Researcher: The target is a TSCPD domain-containing protein from the Asgard group: MTETEYTYNPADGTDTCKISFNFELIEEEGKIIIKQLTIDGEKGCIGHNKSISLLVRDRVIQDLPIEELKEAGCKRASSCSQELAKALELLLKSRNELLE

The starting antibody Fv, with heavy (HC) and light (LC) chains each numbered sequentially, is: VH: QVQLQQSDAELVKPGASVKISCKASGYTFTNHRIHWAKQKPEQGLEWIGYINPEDGDTKYNEKFKGKATLTADKSSSTAYMQLNSLTSEDSAVYFCKRSKGIHWGQGTTLTVSS VL: DIQMTQSPASLSVSVGETVTITCRASENIGYFLAWYQQKQGKSPQLLVYAGYFLLDGVPSRFSGSGSGTQYSLKINSLQSEDFGSYYCQHHEGGIWTFGGGTRLEIK

Folding the sequences together gives this model.
């Protein structure tokens, strides 16, 4: 099993907490598994982001509720949960365009 | 097993036309687009366009509009690319590729020589 | 129209060296980036998808990285079978743009 490090940063100019999502991922039989998520940034909600990181550990990305995460807003135009959903969707869309 | 088998190398004269084929096997031909790409000797890859064999829908790189015409024949599971008004700039290897998966055709070498 | 600028165009290196190939996009391409290896006389072969993931069977000495407008392919401890050409590709929505390629030659 090969671990892959995937980094996602919210787009410049988007009203976000400007945090970075750092994934350690593996792929097994077409399933992408989060071995670790680290969320770095000075302006994020520390407790919320730590909770997300713990809750997604060892989860299969394809099984996560991505559409529901898009609805988890906050006072920013795009919340940390919404940016997580974007990170996961970009990865899956890119993979699926080429492989599935 | 998915396979894309392209037609043999062609040697043609300037001003002529050529039609390169890409025969698909090992999957349902109409379920996937077929892309085409050009590679001049010791140069990079250029995307030409794709065809959807189900309905004949095509998309072309603007650079190749008027030069290339993409078609597909469902009954023979074969995609075609016709190149018109050939010049030496058209001398290249041409590849077909299924939109999804890892499979490319083996390439067809076209030589345009006076 | 998205433009992909790949560098270097060619590179002469010895077995055991580490190389980095870079692609720069004219705009944010959102991880819709793939890397291909092409041996002379052969079809391109997918190495990396989504800017990061190694296709099954690709040696772990290869790694992809990057985001936004800049992506890189790194080859650690180069092996003799790694010589050939490398291409990046943007592919979002089925519209393809290839980088200009990098020819990796034995020194």

Modeller: All structures and binding changes here are computed predictions, unconfirmed by measurement.

Researcher: What does the first step, HC Gly101→Phe/LC Gly30→Leu/LC Phe53→Thr, do?

Modeller: HC Gly101 shares a backbone hydrogen bond with target Leu98, LC Gly30 grazes target Leu90, and LC Phe53 rests against target Thr4, Leu25, Ile32 and Leu91. Predicted binding is much weaker, with no reliable pose. Crowding at either glycine site or lost hydrophobic contact could be responsible.

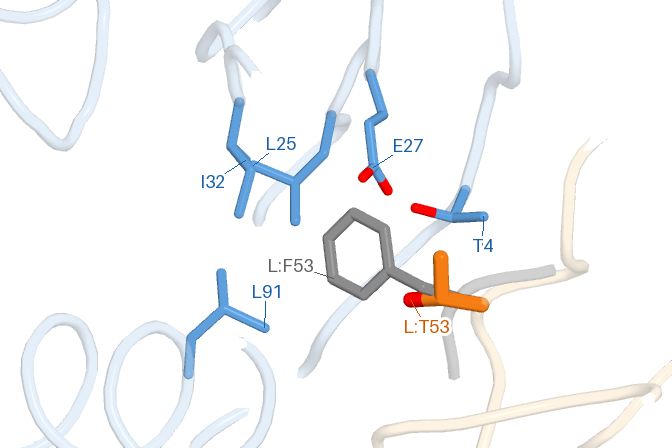
LC Phe53→Thr, old side chain gray and new orange, with target Thr4, Leu25, Ile32 and Leu91 in blue. These views use one predicted model apiece and draw its polar contacts as dashes; the description keeps to bonds found in a majority of the models.

Researcher: And LC Asp56→Thr?

Modeller: The aspartate has no lasting target contact. Predicted binding is essentially unchanged, so the start remains the running best. Threonine makes no steady contact either, which probably explains it.

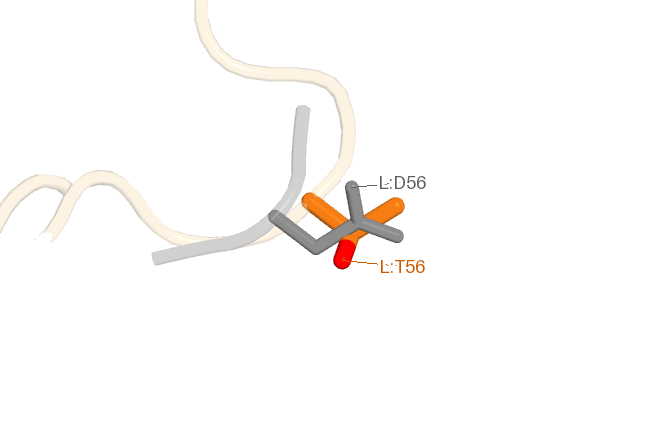
LC Asp56→Thr, with no target residue near enough to draw.

Researcher: What about LC Tyr31→Arg?

Modeller: The tyrosine lies against target Tyr6, Tyr8 and Leu90 and hydrogen-bonds to the target Thr7 backbone, while its own backbone bonds to target Ser94. Predicted binding weakens. Arginine keeps only the Tyr6 and Ser94 contacts. LC Phe32 picks up target Leu90, but HC Lys100 loses its bond to the target Asn96 backbone. This aromatic, hydrophobic patch probably suits a ring better than a charge.

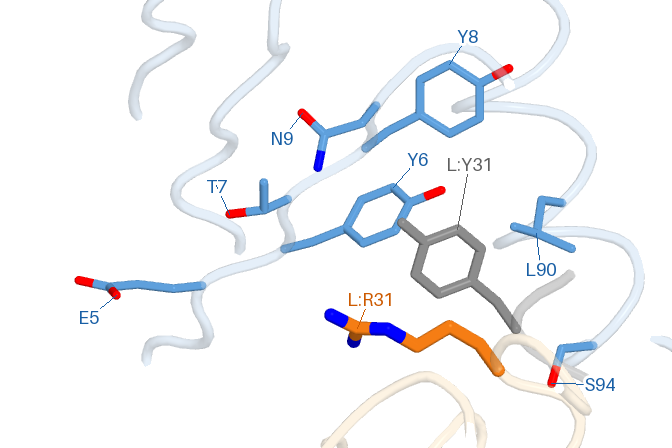
LC Tyr31→Arg with target Tyr6, Thr7, Tyr8, Leu90 and Ser94.

Researcher: How does LC Tyr49→Glu fare?

Modeller: This framework tyrosine hydrogen-bonds to target Glu27 and leans on target Arg95 and Leu99. Binding is predicted to be far weaker, and no dependable pose emerges. Losing the ring is a likely cause, perhaps compounded by placing an acid near Glu27.

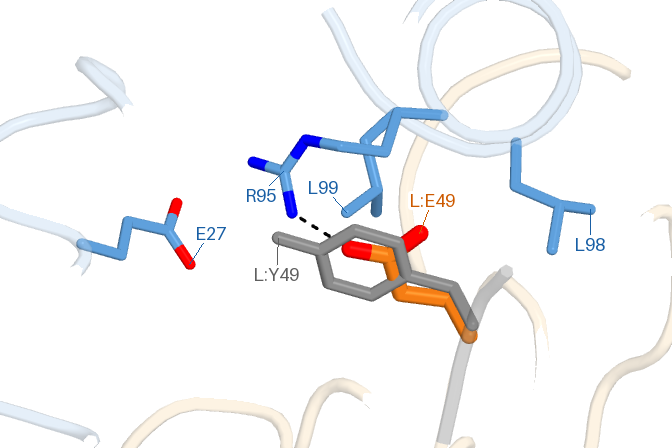
LC Tyr49→Glu with target Glu27, Arg95 and Leu99.

Researcher: What happens with LC Ala50→Ile/LC Gln89→Ile?

Modeller: The alanine brushes target Leu91 and Ser94, and the glutamine brushes target Leu98. The pair gives weaker predicted binding. LC Ile50 sits more firmly on Leu91 and Ser94, and LC Phe32 gains target Leu90, but LC Ile89 has no stable contact and HC Lys100 loses its bond to target Asn96. The added bulk may shift the interface, though neither substitution is isolated.

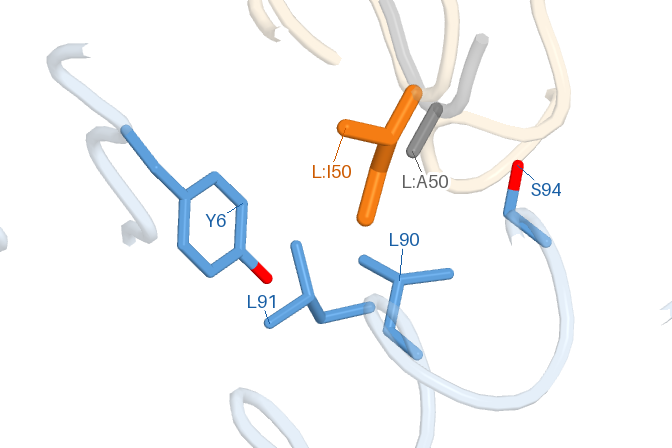
LC Ala50→Ile with target Leu90, Leu91 and Ser94.

Researcher: And LC Tyr31→Gln/LC Phe53→Leu?

Modeller: The tyrosine covers the patch around target Tyr6, and the phenylalanine the one around target Leu25. Predicted binding is stronger, making this the running best. Glutamine keeps target Tyr6, Leu90 and Ser94, while leucine keeps target Thr4, Leu25 and Ile32 but releases Leu91. LC Tyr49 gains packing against target Glu27, LC Ala50 against target Leu91, and the LC Tyr52 backbone bonds to target Thr4. Smaller side chains may let their neighbours settle closer, but neither earns the credit alone.

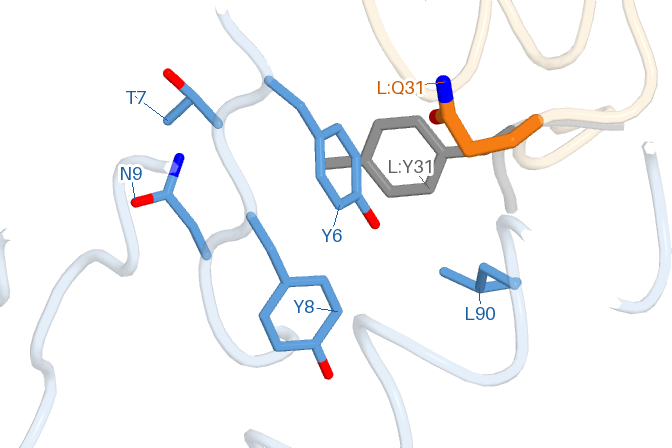
LC Tyr31→Gln with target Tyr6, Thr7, Tyr8 and Leu90.

Researcher: On that background, what does HC Lys100→Met/LC Tyr49→Asn do?

Modeller: The lysine bonds to the backbones of target Asn96 and Glu100 and lies along Leu99 and Glu100. The tyrosine spans target Glu27, Arg95 and Leu99. Predicted binding becomes much weaker, without a trustworthy pose. Methionine cannot donate lysine's side-chain hydrogen bonds and asparagine lacks tyrosine's reach, so either could matter.

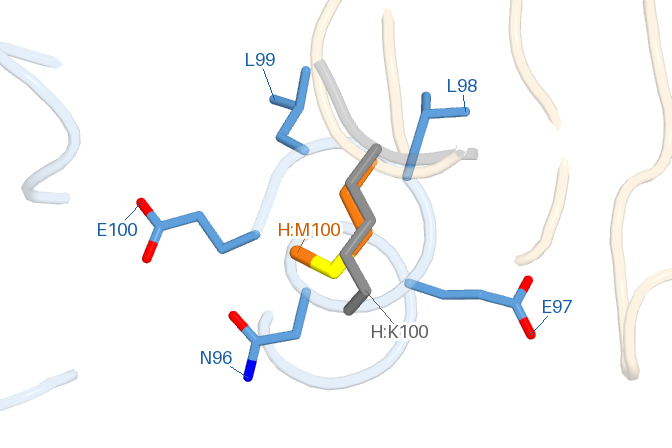
HC Lys100→Met, overlaid on the earlier pose, with target Asn96 through Glu100.

Researcher: What about HC Lys100→Gln/LC His91→Leu/LC Glu92→Lys?

Modeller: The lysine holds the target's C-terminal end. The histidine contacts target Ser94, Glu97 and Leu98, and both it and the LC Glu92 backbone hydrogen-bond to Glu97. The prediction is far weaker binding, with no convincing placement. Disrupting the polar network at the end of this target helix is a plausible cause.

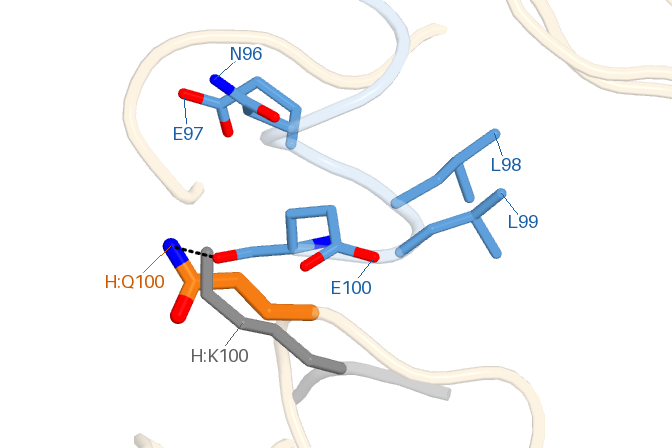
HC Lys100→Gln with target Asn96 through Glu100.

Researcher: And HC Ser99→Asp/LC Tyr49→Arg/LC Leu54→Val?

Modeller: The serine skims target Glu97 and Leu98, the tyrosine bridges target Glu27, Arg95 and Leu99, and the leucine meets target Thr2. Predicted binding is again much weaker, and the pose is uncertain. The missing ring might suffice, though an acid beside Glu97 could also hurt.

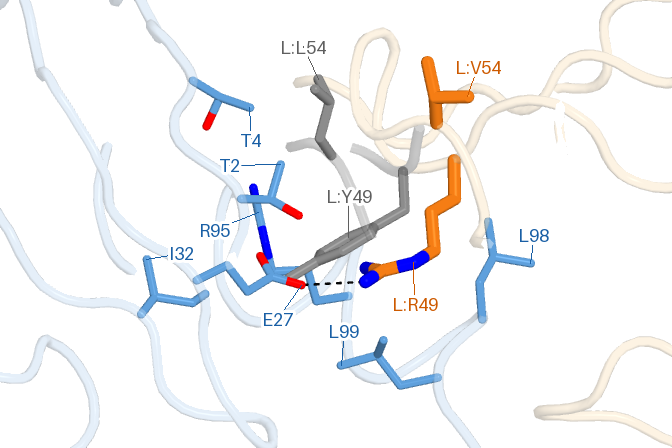
LC Tyr49→Arg/LC Leu54→Val with target Thr2, Glu27, Arg95 and Leu99.

Researcher: How does HC Ser99→Trp/LC Leu33→Thr/LC Leu55→Asn turn out?

Modeller: All three make marginal contacts: the serine with target Glu97 and Leu98, LC Leu33 with target Ser94, and LC Leu55 with target Thr2, Glu27 and Leu99. Predicted binding weakens greatly. Tryptophan presses against Glu97, threonine has no steady contact, and asparagine just reaches Leu99. HC Lys100 loses target Asn96, LC Leu46 loses target Leu98, and LC Ala50 loses target Leu91. Peripheral residues may therefore help position the central ones.

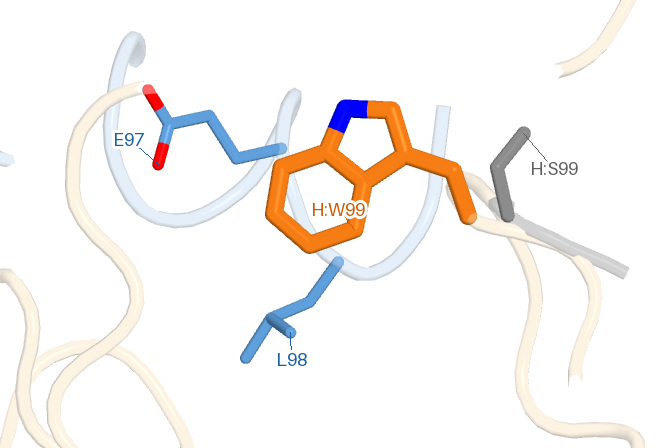
HC Ser99→Trp with target Glu97 and Leu98.

Researcher: What of LC Tyr49→Glu/LC Asp56→Tyr/LC His91→Asn?

Modeller: The tyrosine and histidine bond to target Glu27 and Glu97 respectively, and the aspartate now grazes target Glu27 and Glu29. Much weaker binding is predicted, with no reliable pose. LC Tyr49→Glu alone does similar damage to the starting design, so this says little about the other two.

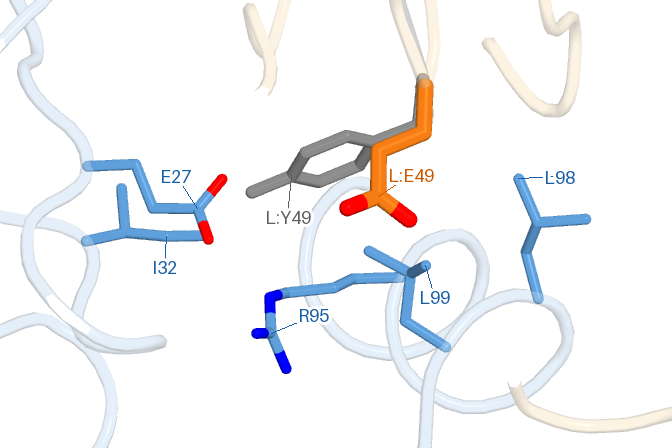
LC Tyr49→Glu, overlaid on the earlier pose, with target Glu27, Arg95 and Leu99.

Researcher: And HC Lys100→Arg by itself?

Modeller: The lysine bonds to the backbone at both target Asn96 and Glu100. Predicted binding comes out weaker. Arginine retains Glu100 but loses the Asn96 bond and the contact with target Leu99. Since the charge is preserved, lysine's compact amino group probably fits these backbone oxygens better than a broad, flat guanidinium.

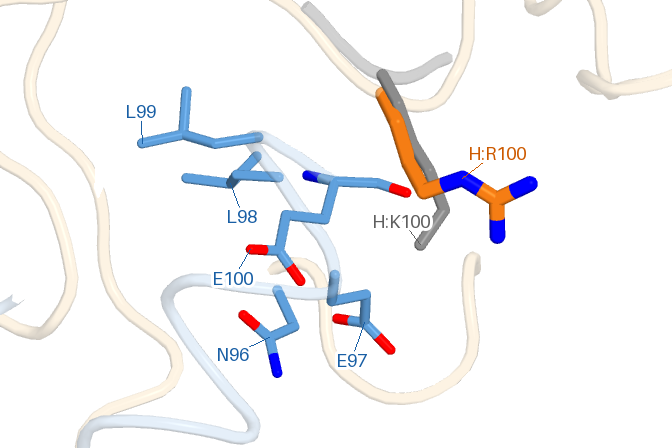
HC Lys100→Arg with target Asn96 through Glu100.

Researcher: What does LC Leu33→Gly/LC Glu92→Trp give?

Modeller: The leucine hardly reaches target Ser94, and the glutamate's backbone bonds to target Glu97. This step leaves predicted binding far weaker and the pose unresolved. Those sparse contacts don't explain it, though glycine might loosen its loop or tryptophan crowd the interface.

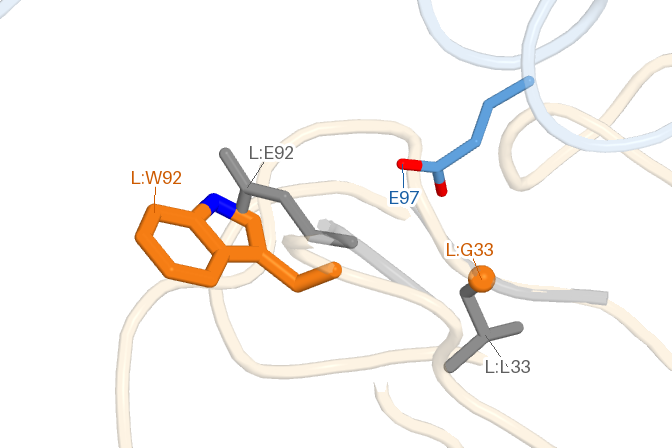
LC Leu33→Gly/LC Glu92→Trp, overlaid on the earlier pose, with target Glu97.

Researcher: How about LC Tyr52→Leu?

Modeller: The tyrosine lies over target Glu5 and Tyr6, with its backbone bonded to target Thr4. Predicted binding is much stronger, and this becomes the running best. Leucine touches only Tyr6. LC Leu55 gains target Leu99, and LC Asp56 comes near the like-charged target Glu27. Meanwhile LC Ala50, LC Leu53 and LC Leu54 lose target Leu91, Leu25 and Thr2 respectively. The contacts don't account for so large a gain, though a smaller side chain may let the loop sit more comfortably.

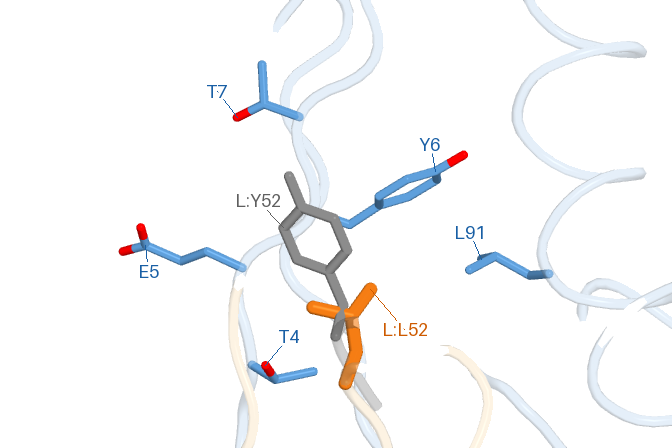
LC Tyr52→Leu with target Thr4, Glu5 and Tyr6.

Researcher: What does LC Asp56→Thr do in this setting?

Modeller: The aspartate now sits beside target Glu27 and bonds to the target Glu29 backbone. Predicted binding stays about level, so the substitution is not kept. Threonine preserves the Glu29 bond and replaces the like-charge pairing with a hydrogen bond to Glu27. Why that brings no gain is unclear from the contacts.

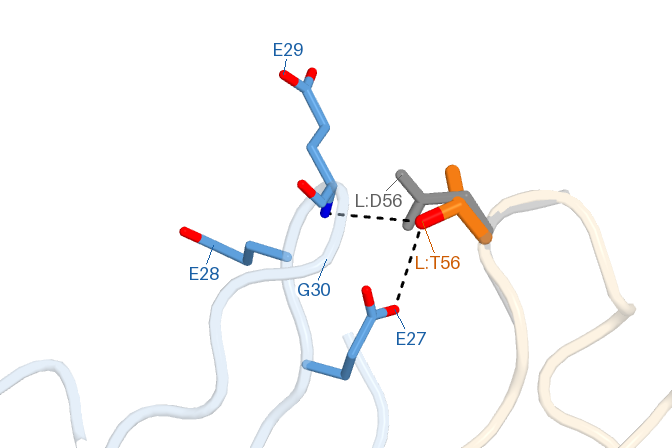
LC Asp56→Thr with target Glu27 through Gly30.

Researcher: And LC Tyr49→Arg alone?

Modeller: Here the tyrosine nestles among target Glu27, Arg95 and Leu99, hydrogen-bonding to Arg95. Predicted binding is far weaker, with no credible pose. Both an acid and a base fare badly as single substitutions, suggesting that the site needs the neutral ring's shape more than a charge.

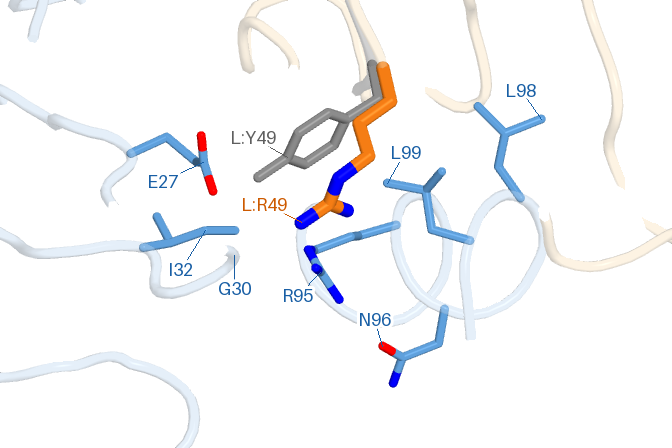
LC Tyr49→Arg, overlaid on the earlier pose, with target Glu27, Arg95 and Leu99.

Researcher: What about LC Gly30→Asp/LC Gln31→Tyr/LC Asp56→Thr?

Modeller: The glycine grazes target Leu90, the glutamine contacts target Tyr6, Leu90 and Ser94, and the aspartate lies by target Glu27 and Glu29. Together the substitutions strengthen predicted binding, giving a new running best. LC Asp30 rests on Leu90, and the restored tyrosine adds target Leu91 to glutamine's contacts. LC Thr56 bonds to Glu27 through both side chain and backbone, and lies against Glu29 while bonding to its backbone.

Elsewhere, HC Lys100 bonds to the target Glu97 backbone, LC Tyr49 regains its bond to target Glu27, and LC Leu53 recovers target Leu25, while LC Leu46 and LC Leu55 lose target Leu99. Fuller packing and extra hydrogen bonds probably help. Threonine alone is neutral, so the gain appears to need at least one of the other substitutions.

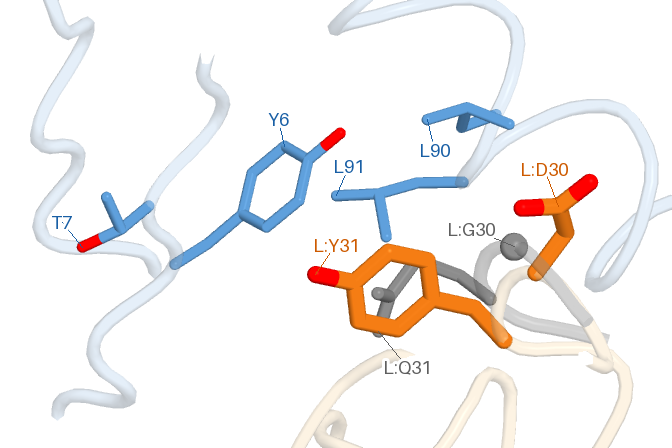
LC Gly30→Asp/LC Gln31→Tyr with target Tyr6, Leu90 and Leu91.

Researcher: Which design is best overall?

Modeller: That one, with predicted binding much stronger than the start's. Its net substitutions are LC Gly30→Asp/LC Tyr52→Leu/LC Phe53→Leu/LC Asp56→Thr, giving: VH: QVQLQQSDAELVKPGASVKISCKASGYTFTNHRIHWAKQKPEQGLEWIGYINPEDGDTKYNEKFKGKATLTADKSSSTAYMQLNSLTSEDSAVYFCKRSKGIHWGQGTTLTVSS VL: DIQMTQSPASLSVSVGETVTITCRASENIDYFLAWYQQKQGKSPQLLVYAGLLLLTGVPSRFSGSGSGTQYSLKINSLQSEDFGSYYCQHHEGGIWTFGGGTRLEIK

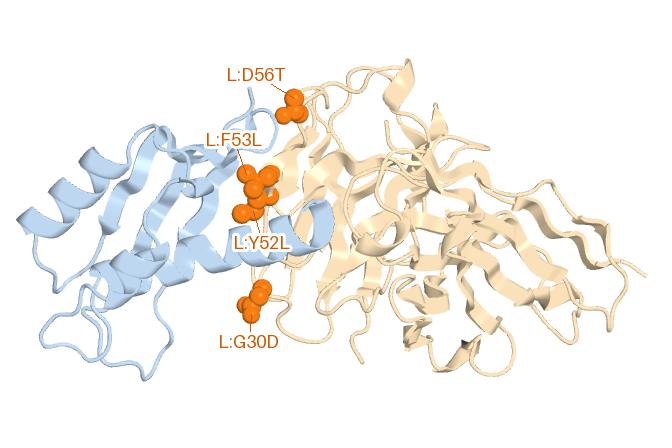
The final complex, target pale blue and binder pale orange, with side chains that differ from the start as orange spheres.

Researcher: So what does this target want from a binder?

Modeller: The predictions favor gripping its C-terminal helix and the neighbouring strands together. Tyrosine at LC 49 bridges target Glu27 and the helix, lysine at HC 100 reaches the backbone oxygens at the helix end, and tyrosine at LC 31 covers target Tyr6 and Leu90, where glutamine also seems tolerated. HC Gly101 and LC His91 bond to target Leu98 and Glu97 and look worth keeping, though neither is changed alone.

Against the strands, the predictions favor leucine over tyrosine at LC 52, the clearest single gain. Leucine at LC 53, aspartate at LC 30 and threonine at LC 56 have support only in combinations. The predictions argue against a charge at LC 49, against arginine at LC 31 or HC 100 and, less certainly, against extra bulk at small residues near the helix, such as LC Ala50 and HC Ser99.